Antibody variants against an archaeal ArnR1-like winged helix-turn-helix protein

The target, an archaeal ArnR1-like winged helix-turn-helix domain-containing protein, was represented by this sequence: MNNPGLKTLLSILQQIKQKEPITFYQLSLMRSRAYGLVSRYLKFCLKNQLIEIHSQHKGRGPYPSKKYQLSPKGHQLINIFEEEKQ

The starting binder was an antibody Fv: VH: EVQLVESGGGLVKPGGSLRLSCAASGFTFSKSSMHWVRQTPEKRLEWVATIKKDGNSKYFPDSVKGRFTISRDNAKNSLYLQMNSLRAEDTAVYYCARFYLLIDDFDTRGKEVWGQGTTVTVSS VL: DIVMTQTPLSLSVTPGQPASISCKSSQRLDLLPFFTLLNWYLQKPGQSPQLLIYYASNRFSGVPDRFSGSGSGTDFTLKISRVEAEDVGVYYCMQLENYRYTFGGGTKVEIK

This is the structural model for those sequences.
Amino acid sequence: MNNPGLKTLLSILQQIKQKEPITFYQLSLMRSRAYGLVSRYLKFCLKNQLIEIHSQHKGRGPYPSKKYQLSPKGHQLINIFEEEKQ
Amino acid sequence: EVQLVESGGGLVKPGGSLRLSCAASGFTFSKSSMHWVRQTPEKRLEWVATIKKDGNSKYFPDSVKGRFTISRDNAKNSLYLQMNSLRAEDTAVYYCARFYLLIDDFDTRGKEVWGQGTTVTVSS
Amino acid sequence: DIVMTQTPLSLSVTPGQPASISCKSSQRLDLLPFFTLLNWYLQKPGQSPQLLIYYASNRFSGVPDRFSGSGSGTDFTLKISRVEAEDVGVYYCMQLENYRYTFGGGTKVEIK
Repeated sequence: MNNPGLKTLLSILQQIKQKEPITFYQLSLMRSRAYGLVSRYLKFCLKNQLIEIHSQHKGRGPYPSKKYQLSPKGHQLINIFEEEKQ
Repeated sequence: EVQLVESGGGLVKPGGSLRLSCAASGFTFSKSSMHWVRQTPEKRLEWVATIKKDGNSKYFPDSVKGRFTISRDNAKNSLYLQMNSLRAEDTAVYYCARFYLLIDDFDTRGKEVWGQGTTVTVSS
Repeated sequence: DIVMTQTPLSLSVTPGQPASISCKSSQRLDLLPFFTLLNWYLQKPGQSPQLLIYYASNRFSGVPDRFSGSGSGTDFTLKISRVEAEDVGVYYCMQLENYRYTFGGGTKVEIK
């Protein structure tokens, strides 16, 4: 897939920071149910160690529920780019 | 015009204290992370402090941690560096700075800005 | 801390000739896979540092195209295709990949 846009990447990381630990579903709801976009960005973030799995629940439902949080590297990235938005 | 102007440098004895000020203009100071960088007599550059826009997130290298404090007054567009327990190796020209960080192709608001520097001499 | 090592310490260049400056980091600069947060600065005599190259290879606004940056991982290079008198000064690299920003030791460029 294409390289993620830095603006969208930072936005997703900030949402994870705000609500961590967070599931794929919860994050998708925050992004207007954009499941495909969220799936691609979570995969990218895991691959590049920007997020990590906080916990994994074997709920009573049929699907596993992973909860994500920012890694130290993810916090580092957000902190570097905390600049003027206007 | 974007401008940073440092002041407050001077001669101080080892163990003494000094407070530097930086006046900002021409950009939205309250939304910018701000930094202090010093240049030694040997012309080496060393970052010495960062403060984020909210004024609560502050970072320092080990060489000054515990001795230096950074603060800001967003209403006055001013940045401060409080230097305590000064040592000879703290002798330098001190710059305040705003670093350039581009997020997307259409963001043209940010510029790298350094002041002219203020000289601190720590000598017996 | 990430140590940034610059070579050479100084250059004496005939006007119109190329110059090349190396910056090596003690660990990989790979926070992001698609660009590196490494900047190059020029400090002209009597002036404060000014940004030349950001993110390893991008010329900052107003910087002449004779300046170019390249490299990734641990090895970075600044090239000046034809040195002019106004290019005299000390050049520094800086990494911005963590909260503990570090500079190279500087390379002095002179005209002979």

Numbering runs sequentially along each chain, without an antibody numbering scheme. Binder residues carry the label VH or VL, and unlabelled residues belong to the target. Nothing here was measured: the structures were predicted, and each outcome came from comparing the computed interfaces.

The site combined the target's N-terminal region (N3 to L10), the helical residues F44 and N48, and a helix bearing K73, Q76, L77, N79 and I80. That helix led into F81 and an acidic tail, E82 to Q86. In the starting model, CDR-H3 and CDR-L1 covered the hydrophobic side chains, CDR-H2 and CDR-L3 met the helix around N79, and CDR-H1 reached the tail. Each design was made from the best one so far, called the template.

1. The first design changed Y to S at VH position 59, L to W at VL position 31 and E to L at VL position 97. VH Y59 had grazed N79, VL L31 had rested on K73, Q76 and L77, and the backbone of VL E97 had hydrogen-bonded to Q76. Computationally, this binder bound less favorably than the template. No reliable pose emerged to explain why.

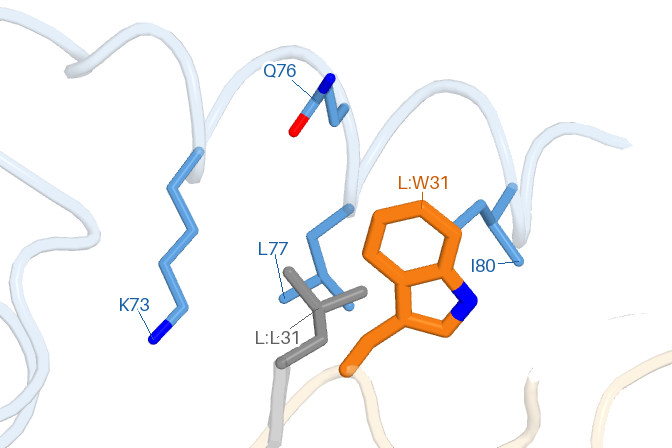
L to W at VL position 31, with the old side chain gray, the new one orange and target K73, Q76, L77 and I80 blue. Here and below, any dashes link polar atoms that lie close in one sampled model; the text follows the consensus of the predictions, so the two can differ.

2. L to F at VL position 31 was paired with L to S at VL position 96. The first leucine had lain against K73, Q76 and L77, and the second had just reached I80. The pair weakened predicted binding. The pose was uncertain, and the effects of the two mutations could not be separated.

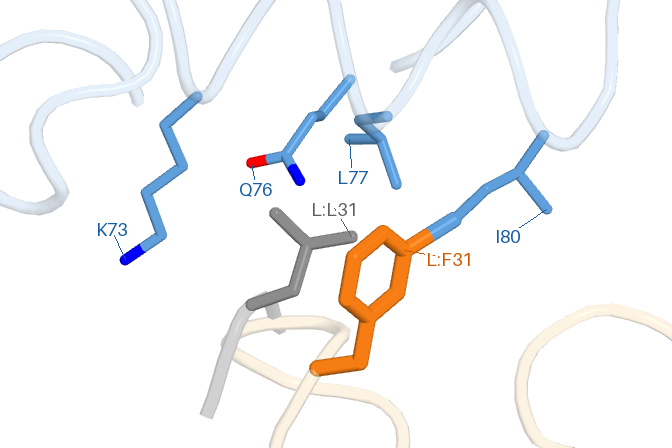
L to F at VL position 31, beside target K73, Q76, L77 and I80.

3. Three VL mutations came together: L to N at position 32, L to F at position 37 and E to Y at position 97. VL L32 had packed against L77 and VL L37 against I80 and F81, while VL E97 had bonded to Q76. Modelled binding strength shrank. No dependable pose was found, though placing a polar amide against L77 may have been costly.

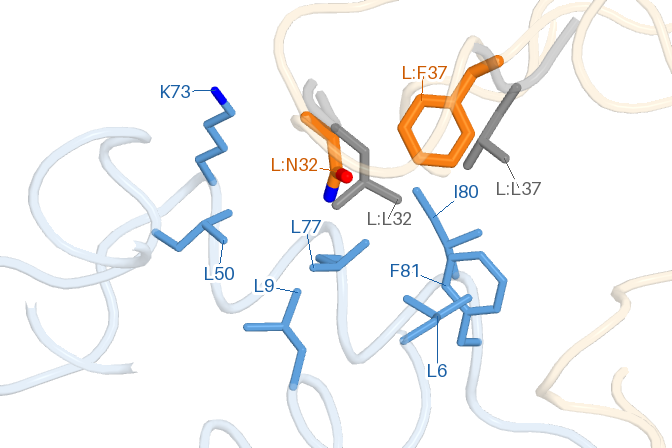
L to N at VL position 32 and L to F at VL position 37, laid onto the earlier pose near target L77, I80 and F81.

4. K to H at VH position 31 altered a contact with E84, and P to Y at VL position 33 replaced a ring seated on F44 and N48. The result was a loss of predicted affinity. The new contacts were unresolved. Proline restricts the backbone, so its removal may have changed the shape of CDR-L1.

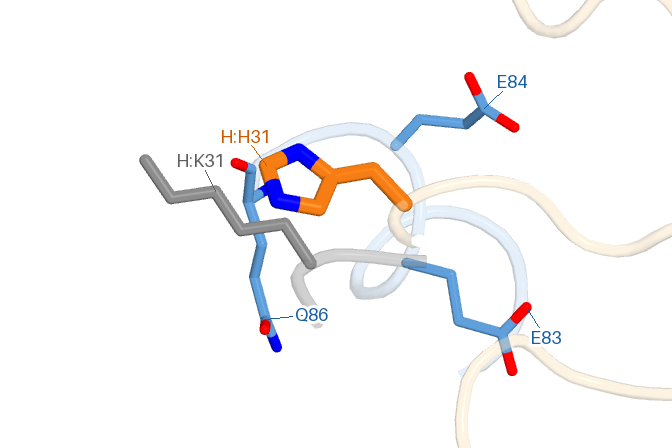
K to H at VH position 31, beside target E83, E84 and Q86.

5. This design changed K to S at VH positions 31 and 53, and F to L at VL position 35. VH K31 had lain against E84, VH K53 had brushed E82 and E83, and VL F35 had rested on L6. Computationally, it bound far more favorably and became the template. VH S31 now grazed E83 and K85, VH S53 had no lasting partner, and VL L35 only just reached L6. VH K52 also stopped packing against N79. These lighter contacts did not explain the gain.

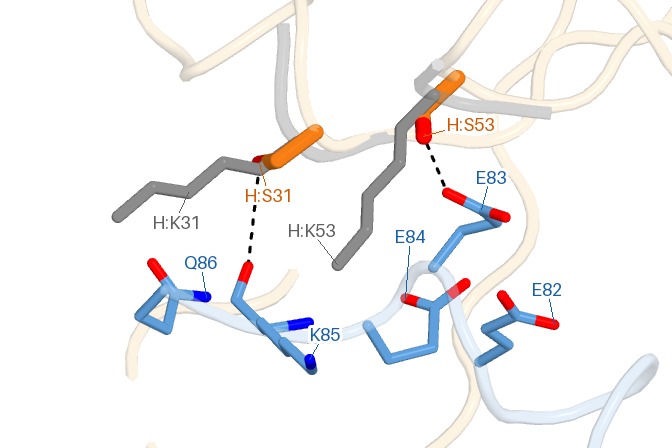
K to S at VH positions 31 and 53, beside target E82 to Q86.

6. K to R at VH position 52 accompanied D to Y at VL position 30. The lysine had hydrogen-bonded to the backbone of N79, and the aspartate had grazed K73. The mutations weakened predicted binding. Yet VH R52 kept the bond and added salt bridges to E82 and E83, while VL Y30 still grazed K73. Extra contacts did not ensure a better design, and the cause of the loss was unclear.

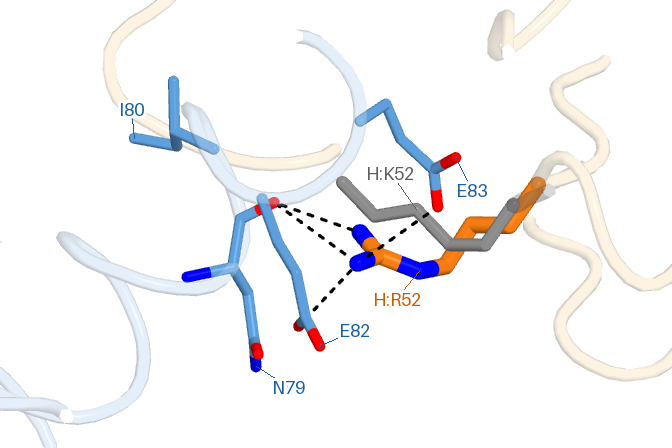
K to R at VH position 52, beside target N79, I80, E82 and E83.

7. The mutations were K to E at VH position 52, I to V at VH position 103 and L to N at VL position 31. VH K52 had bonded to N79, VH I103 had sat among L6, K7, L10 and F81, and VL L31 had covered K73, Q76 and L77. Expected binding strength shrank sharply, leaving no reliable pose. Repulsion from the acidic tail and reduced hydrophobic packing were both plausible causes.

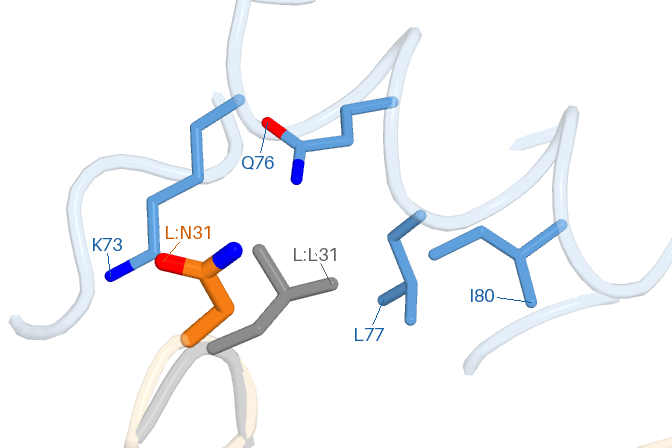
L to N at VL position 31, laid onto the earlier pose beside target K73, Q76, L77 and I80.

8. S to K at VH position 31 was combined with F to I at VL position 34. The serine had skimmed E83 and K85, while the phenylalanine had spread across N3, P4, L6, L9 and F44. Predicted affinity fell. VH K31 merely brushed E83, and VL I34 held no stable contact, although VH S33 gained a hydrogen bond to E83. Isoleucine probably lacked the reach of the aromatic ring.

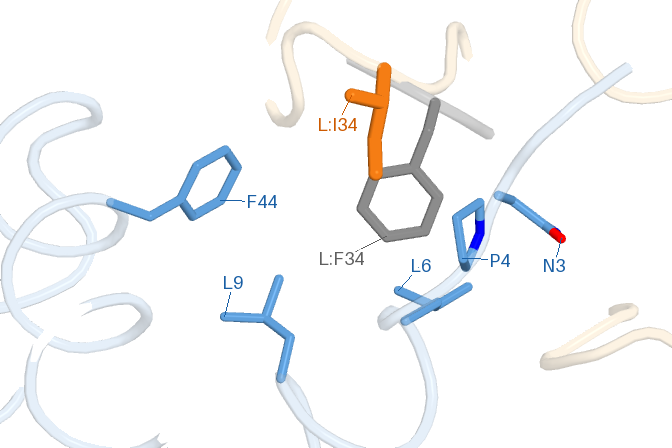
F to I at VL position 34, beside target N3, P4, L6, L9 and F44.

9. Next came S to W at VH position 31, S to N at VH position 53 and P to L at VL position 33. VH S31 had lightly touched E83 and K85, VH S53 had been free, and VL P33 had rested on F44 and N48. In the model, this binder bound far less favorably than the template. Its pose was uncertain, so crowding at the tail or a distorted CDR-L1 remained conjecture.

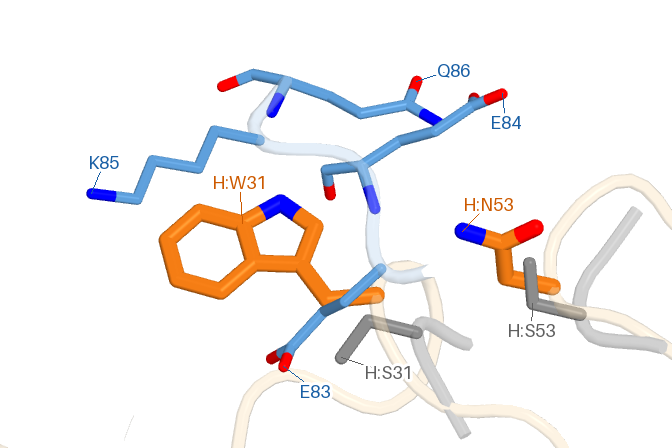
S to W at VH position 31 and S to N at VH position 53, beside target E83 to Q86.

10. L to I at VH position 101 changed a residue lying on I80 and F81, and Y to P at VL position 55 changed one at the edge of F81. Together they weakened predicted binding. VH I101 retained both partners, while VL P55 lost touch with the target. The branched isoleucine may have fitted less well, or proline may have strained CDR-L2.

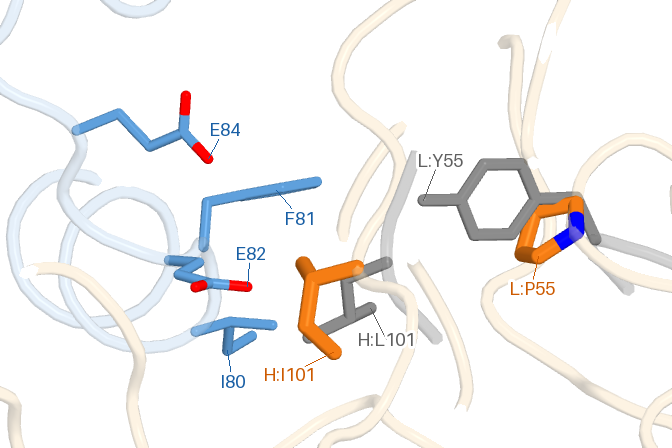
L to I at VH position 101 and Y to P at VL position 55, beside target I80, F81, E82 and E84.

11. Both mutations lay in VH: K to T at position 52 and G to S at position 110. The lysine had bonded to the N79 backbone, and the glycine had no regular partner. Computed binding strength shrank. Neither new residue held the target, suggesting that threonine was too short to reach N79.

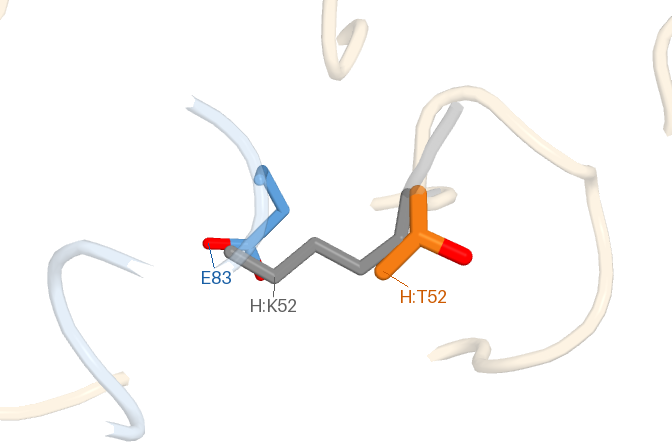
K to T at VH position 52 near target E83, with the old binder laid onto the new pose.

12. This design changed R to F at VH position 109, N to L at VL position 98 and Y to P at VL position 99. The arginine had no lasting contact, the asparagine had brushed Q76 and I80, and the tyrosine had packed against N79 and I80. Predicted affinity was near parity, and the template was kept. VH F109 grazed Q86, VL L98 grazed Q76, and VL P99 lost the packing. That packing was perhaps dispensable, or offset by a new contact between VH I103 and E84.

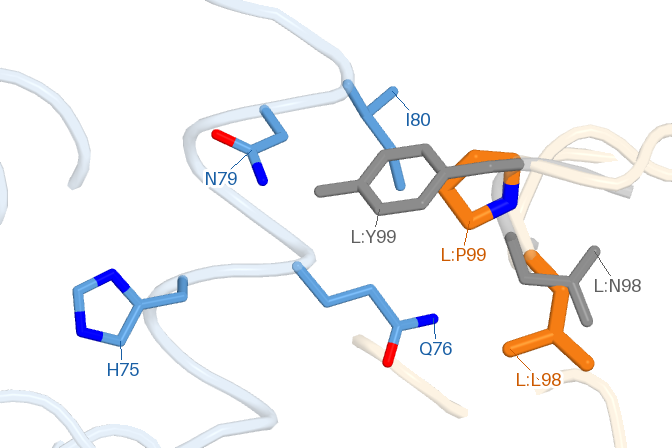
Y to P at VL position 99 and N to L at VL position 98, beside target H75, Q76, N79 and I80.

13. R to K at VH position 98 and I to L at VH position 103 joined F to R at VL position 34. VH R98 had formed a salt bridge with E84, VH I103 had contacted L6, K7, L10 and F81, and VL F34 had covered N3, P4, L6, L9 and F44. Computationally, the binder bound far less favorably. The salt bridge survived, but VH L103 kept only L10 and F81, and VL R34 only N3. Losing hydrophobic cover around L6 probably outweighed new packing by VL L32 on F44 and L50.

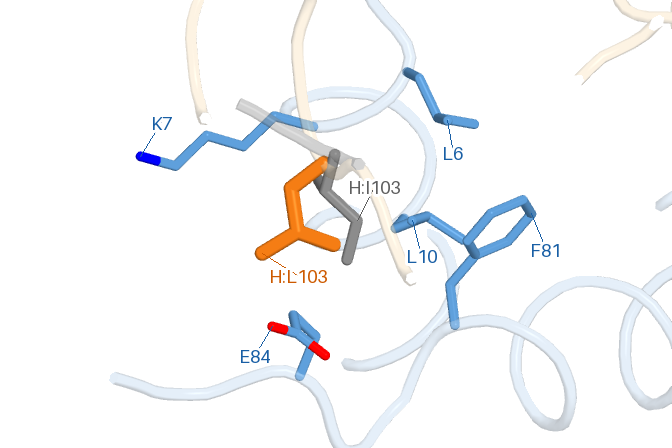
I to L at VH position 103, beside target L6, K7, L10, F81 and E84.

14. L to W at VH position 102 was paired with Y to T at VL position 99. The leucine had skimmed L6 and F81, and the tyrosine had rested on N79 and I80. The pair had little effect on predicted binding, and the template stayed. Both new residues kept those contacts, and VL N98 settled against Q76. The two positions appeared tolerant of changes in size.

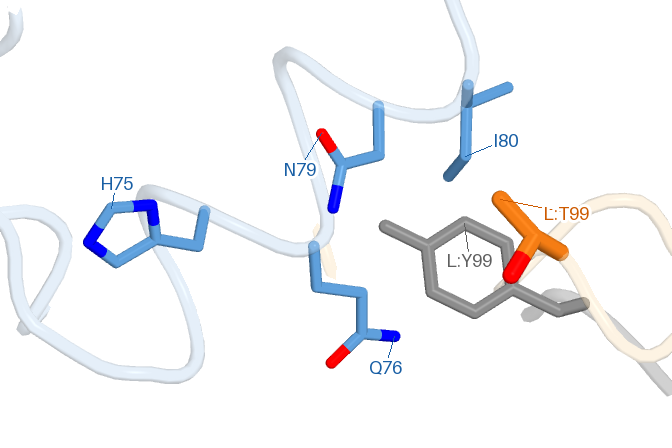
Y to T at VL position 99, beside target H75, Q76, N79 and I80.

15. Three VH mutations followed: S to K at position 53, L to A at position 102 and F to D at position 106. Only the leucine had touched the target, lightly, at L6 and F81. Predicted binding strength grew, and this design became the template. VH K53 brushed E82 and E83, VH A102 kept the light contacts, and VH D106 formed a salt bridge with K85. Nearby, VH D104 now packed against L6 and hydrogen-bonded to the backbone of L6 and K7. Better charge matching and a reseated CDR-H3 may both have contributed.

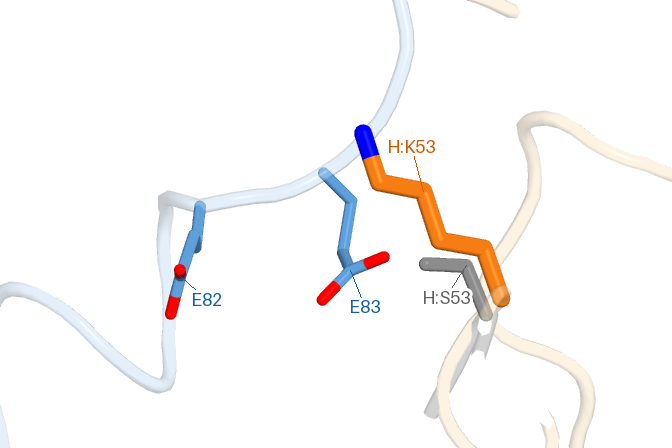
S to K at VH position 53, beside target E82 and E83.

16. R to Y at VH position 109 came with G to F at VH position 110. In this template, the arginine had hydrogen-bonded to the backbone of E83 and E84, and the glycine had grazed E84 and Q86. The variant showed a loss of predicted affinity. Neither ring engaged the target, and the pose shifted. VH S33 and VH Y100 gained tail contacts, but VH K52 lost a salt bridge to E82 and VH D104 released L6. The bulky rings probably disturbed CDR-H3.

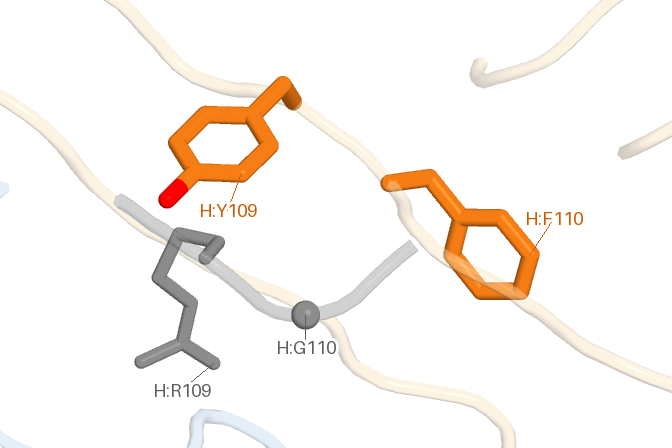
R to Y at VH position 109 and G to F at VH position 110, with the old binder laid onto the new pose and no target residue near enough to draw.

17. In VL, D to E at position 30 accompanied P to F at position 33. The aspartate had brushed K73, and the proline had lain on F44 and N48. Computationally, the binder bound far less favorably than the template. VL F33 kept the proline's partners, but VL E30 had none, and VH K52, VH D106 and VH T108 lost bonds to E82, K85 and Q86, respectively. A change in CDR-L1 may have been transmitted across the interface.

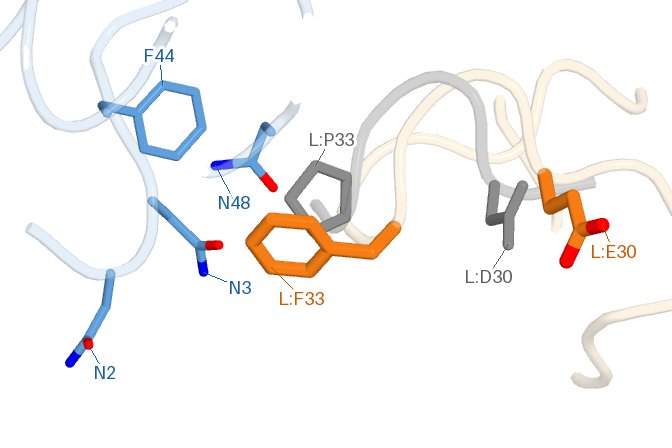
P to F at VL position 33 and D to E at VL position 30, beside target N2, N3, F44 and N48.

18. L to F at VL position 31 was combined with E to Q at VL position 97. The leucine had packed against K73 and L77, and the glutamate's backbone had bonded to Q76. The pair improved predicted binding and was kept. VL F31 covered K73, Q76 and L77 and bonded to K73 through its own backbone, while VL Q97 retained the bond to Q76. VL L32 gained N48 and L50, although VH D106 lost its salt bridge. The ring may have fitted the helix better, but design 2 had fared worse with it, so the partner mutation or the template probably mattered.

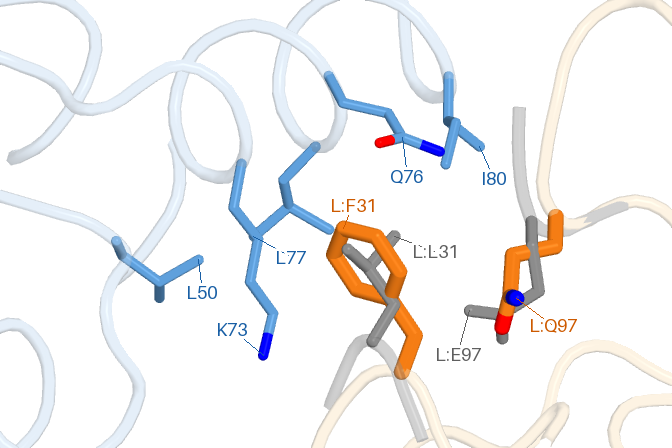
L to F at VL position 31 and E to Q at VL position 97, beside target L50, K73, Q76, L77 and I80.

Design 18 was the best overall, with a confidently modelled interface and far better predicted binding than the start. It differed from the start in carrying VH S31, VH A102, VH D106, VL F31, VL L35 and VL Q97.

Its sequence was: VH: EVQLVESGGGLVKPGGSLRLSCAASGFTFSSSSMHWVRQTPEKRLEWVATIKKDGNSKYFPDSVKGRFTISRDNAKNSLYLQMNSLRAEDTAVYYCARFYLAIDDDDTRGKEVWGQGTTVTVSS VL: DIVMTQTPLSLSVTPGQPASISCKSSQRLDFLPFLTLLNWYLQKPGQSPQLLIYYASNRFSGVPDRFSGSGSGTDFTLKISRVEAEDVGVYYCMQLQNYRYTFGGGTKVEIK

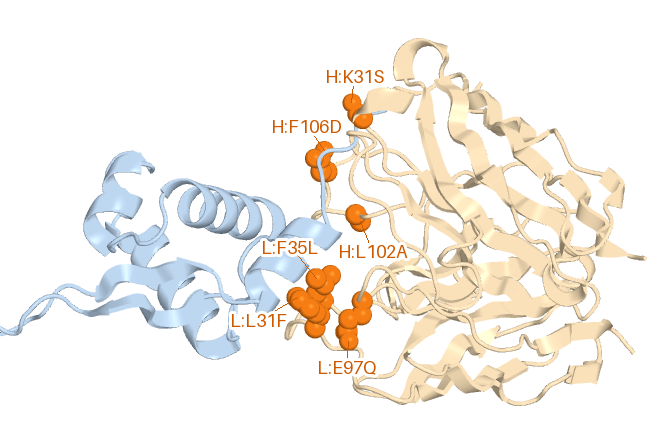
The final complex, with the target pale blue, the binder pale orange and side chains that differ from the start as orange spheres.

The predictions favored a hydrophobic center with closely fitted side chains. Isoleucine at VH 103 lay among L6, K7, L10 and F81, and phenylalanine at VL 34 spanned N3, P4, L6 and F44. Leucines at VH 101 and VL 35 met F81, while phenylalanine at VL 31 and leucine at VL 32 covered L77. Around this center, the favored contacts were largely polar: lysine at VH 52 for N79 and E82, aspartate at VH 104 for the backbone of L6 and K7, and hydrogen bonds from VH 107 to 109 along the tail. Every improved template had a small serine at VH 31, whereas VH 102 and VL 99 accepted quite different residues.

The predictions disfavored designs that replaced VL P33 with a larger residue, removed the ring at VL 34, or put aromatic rings at both VH 109 and VH 110. Even conservative replacements of VH K52, VH L101 or VH I103 appeared only in poorer designs. Because every design carried several mutations, these preferences remained inferences about individual positions.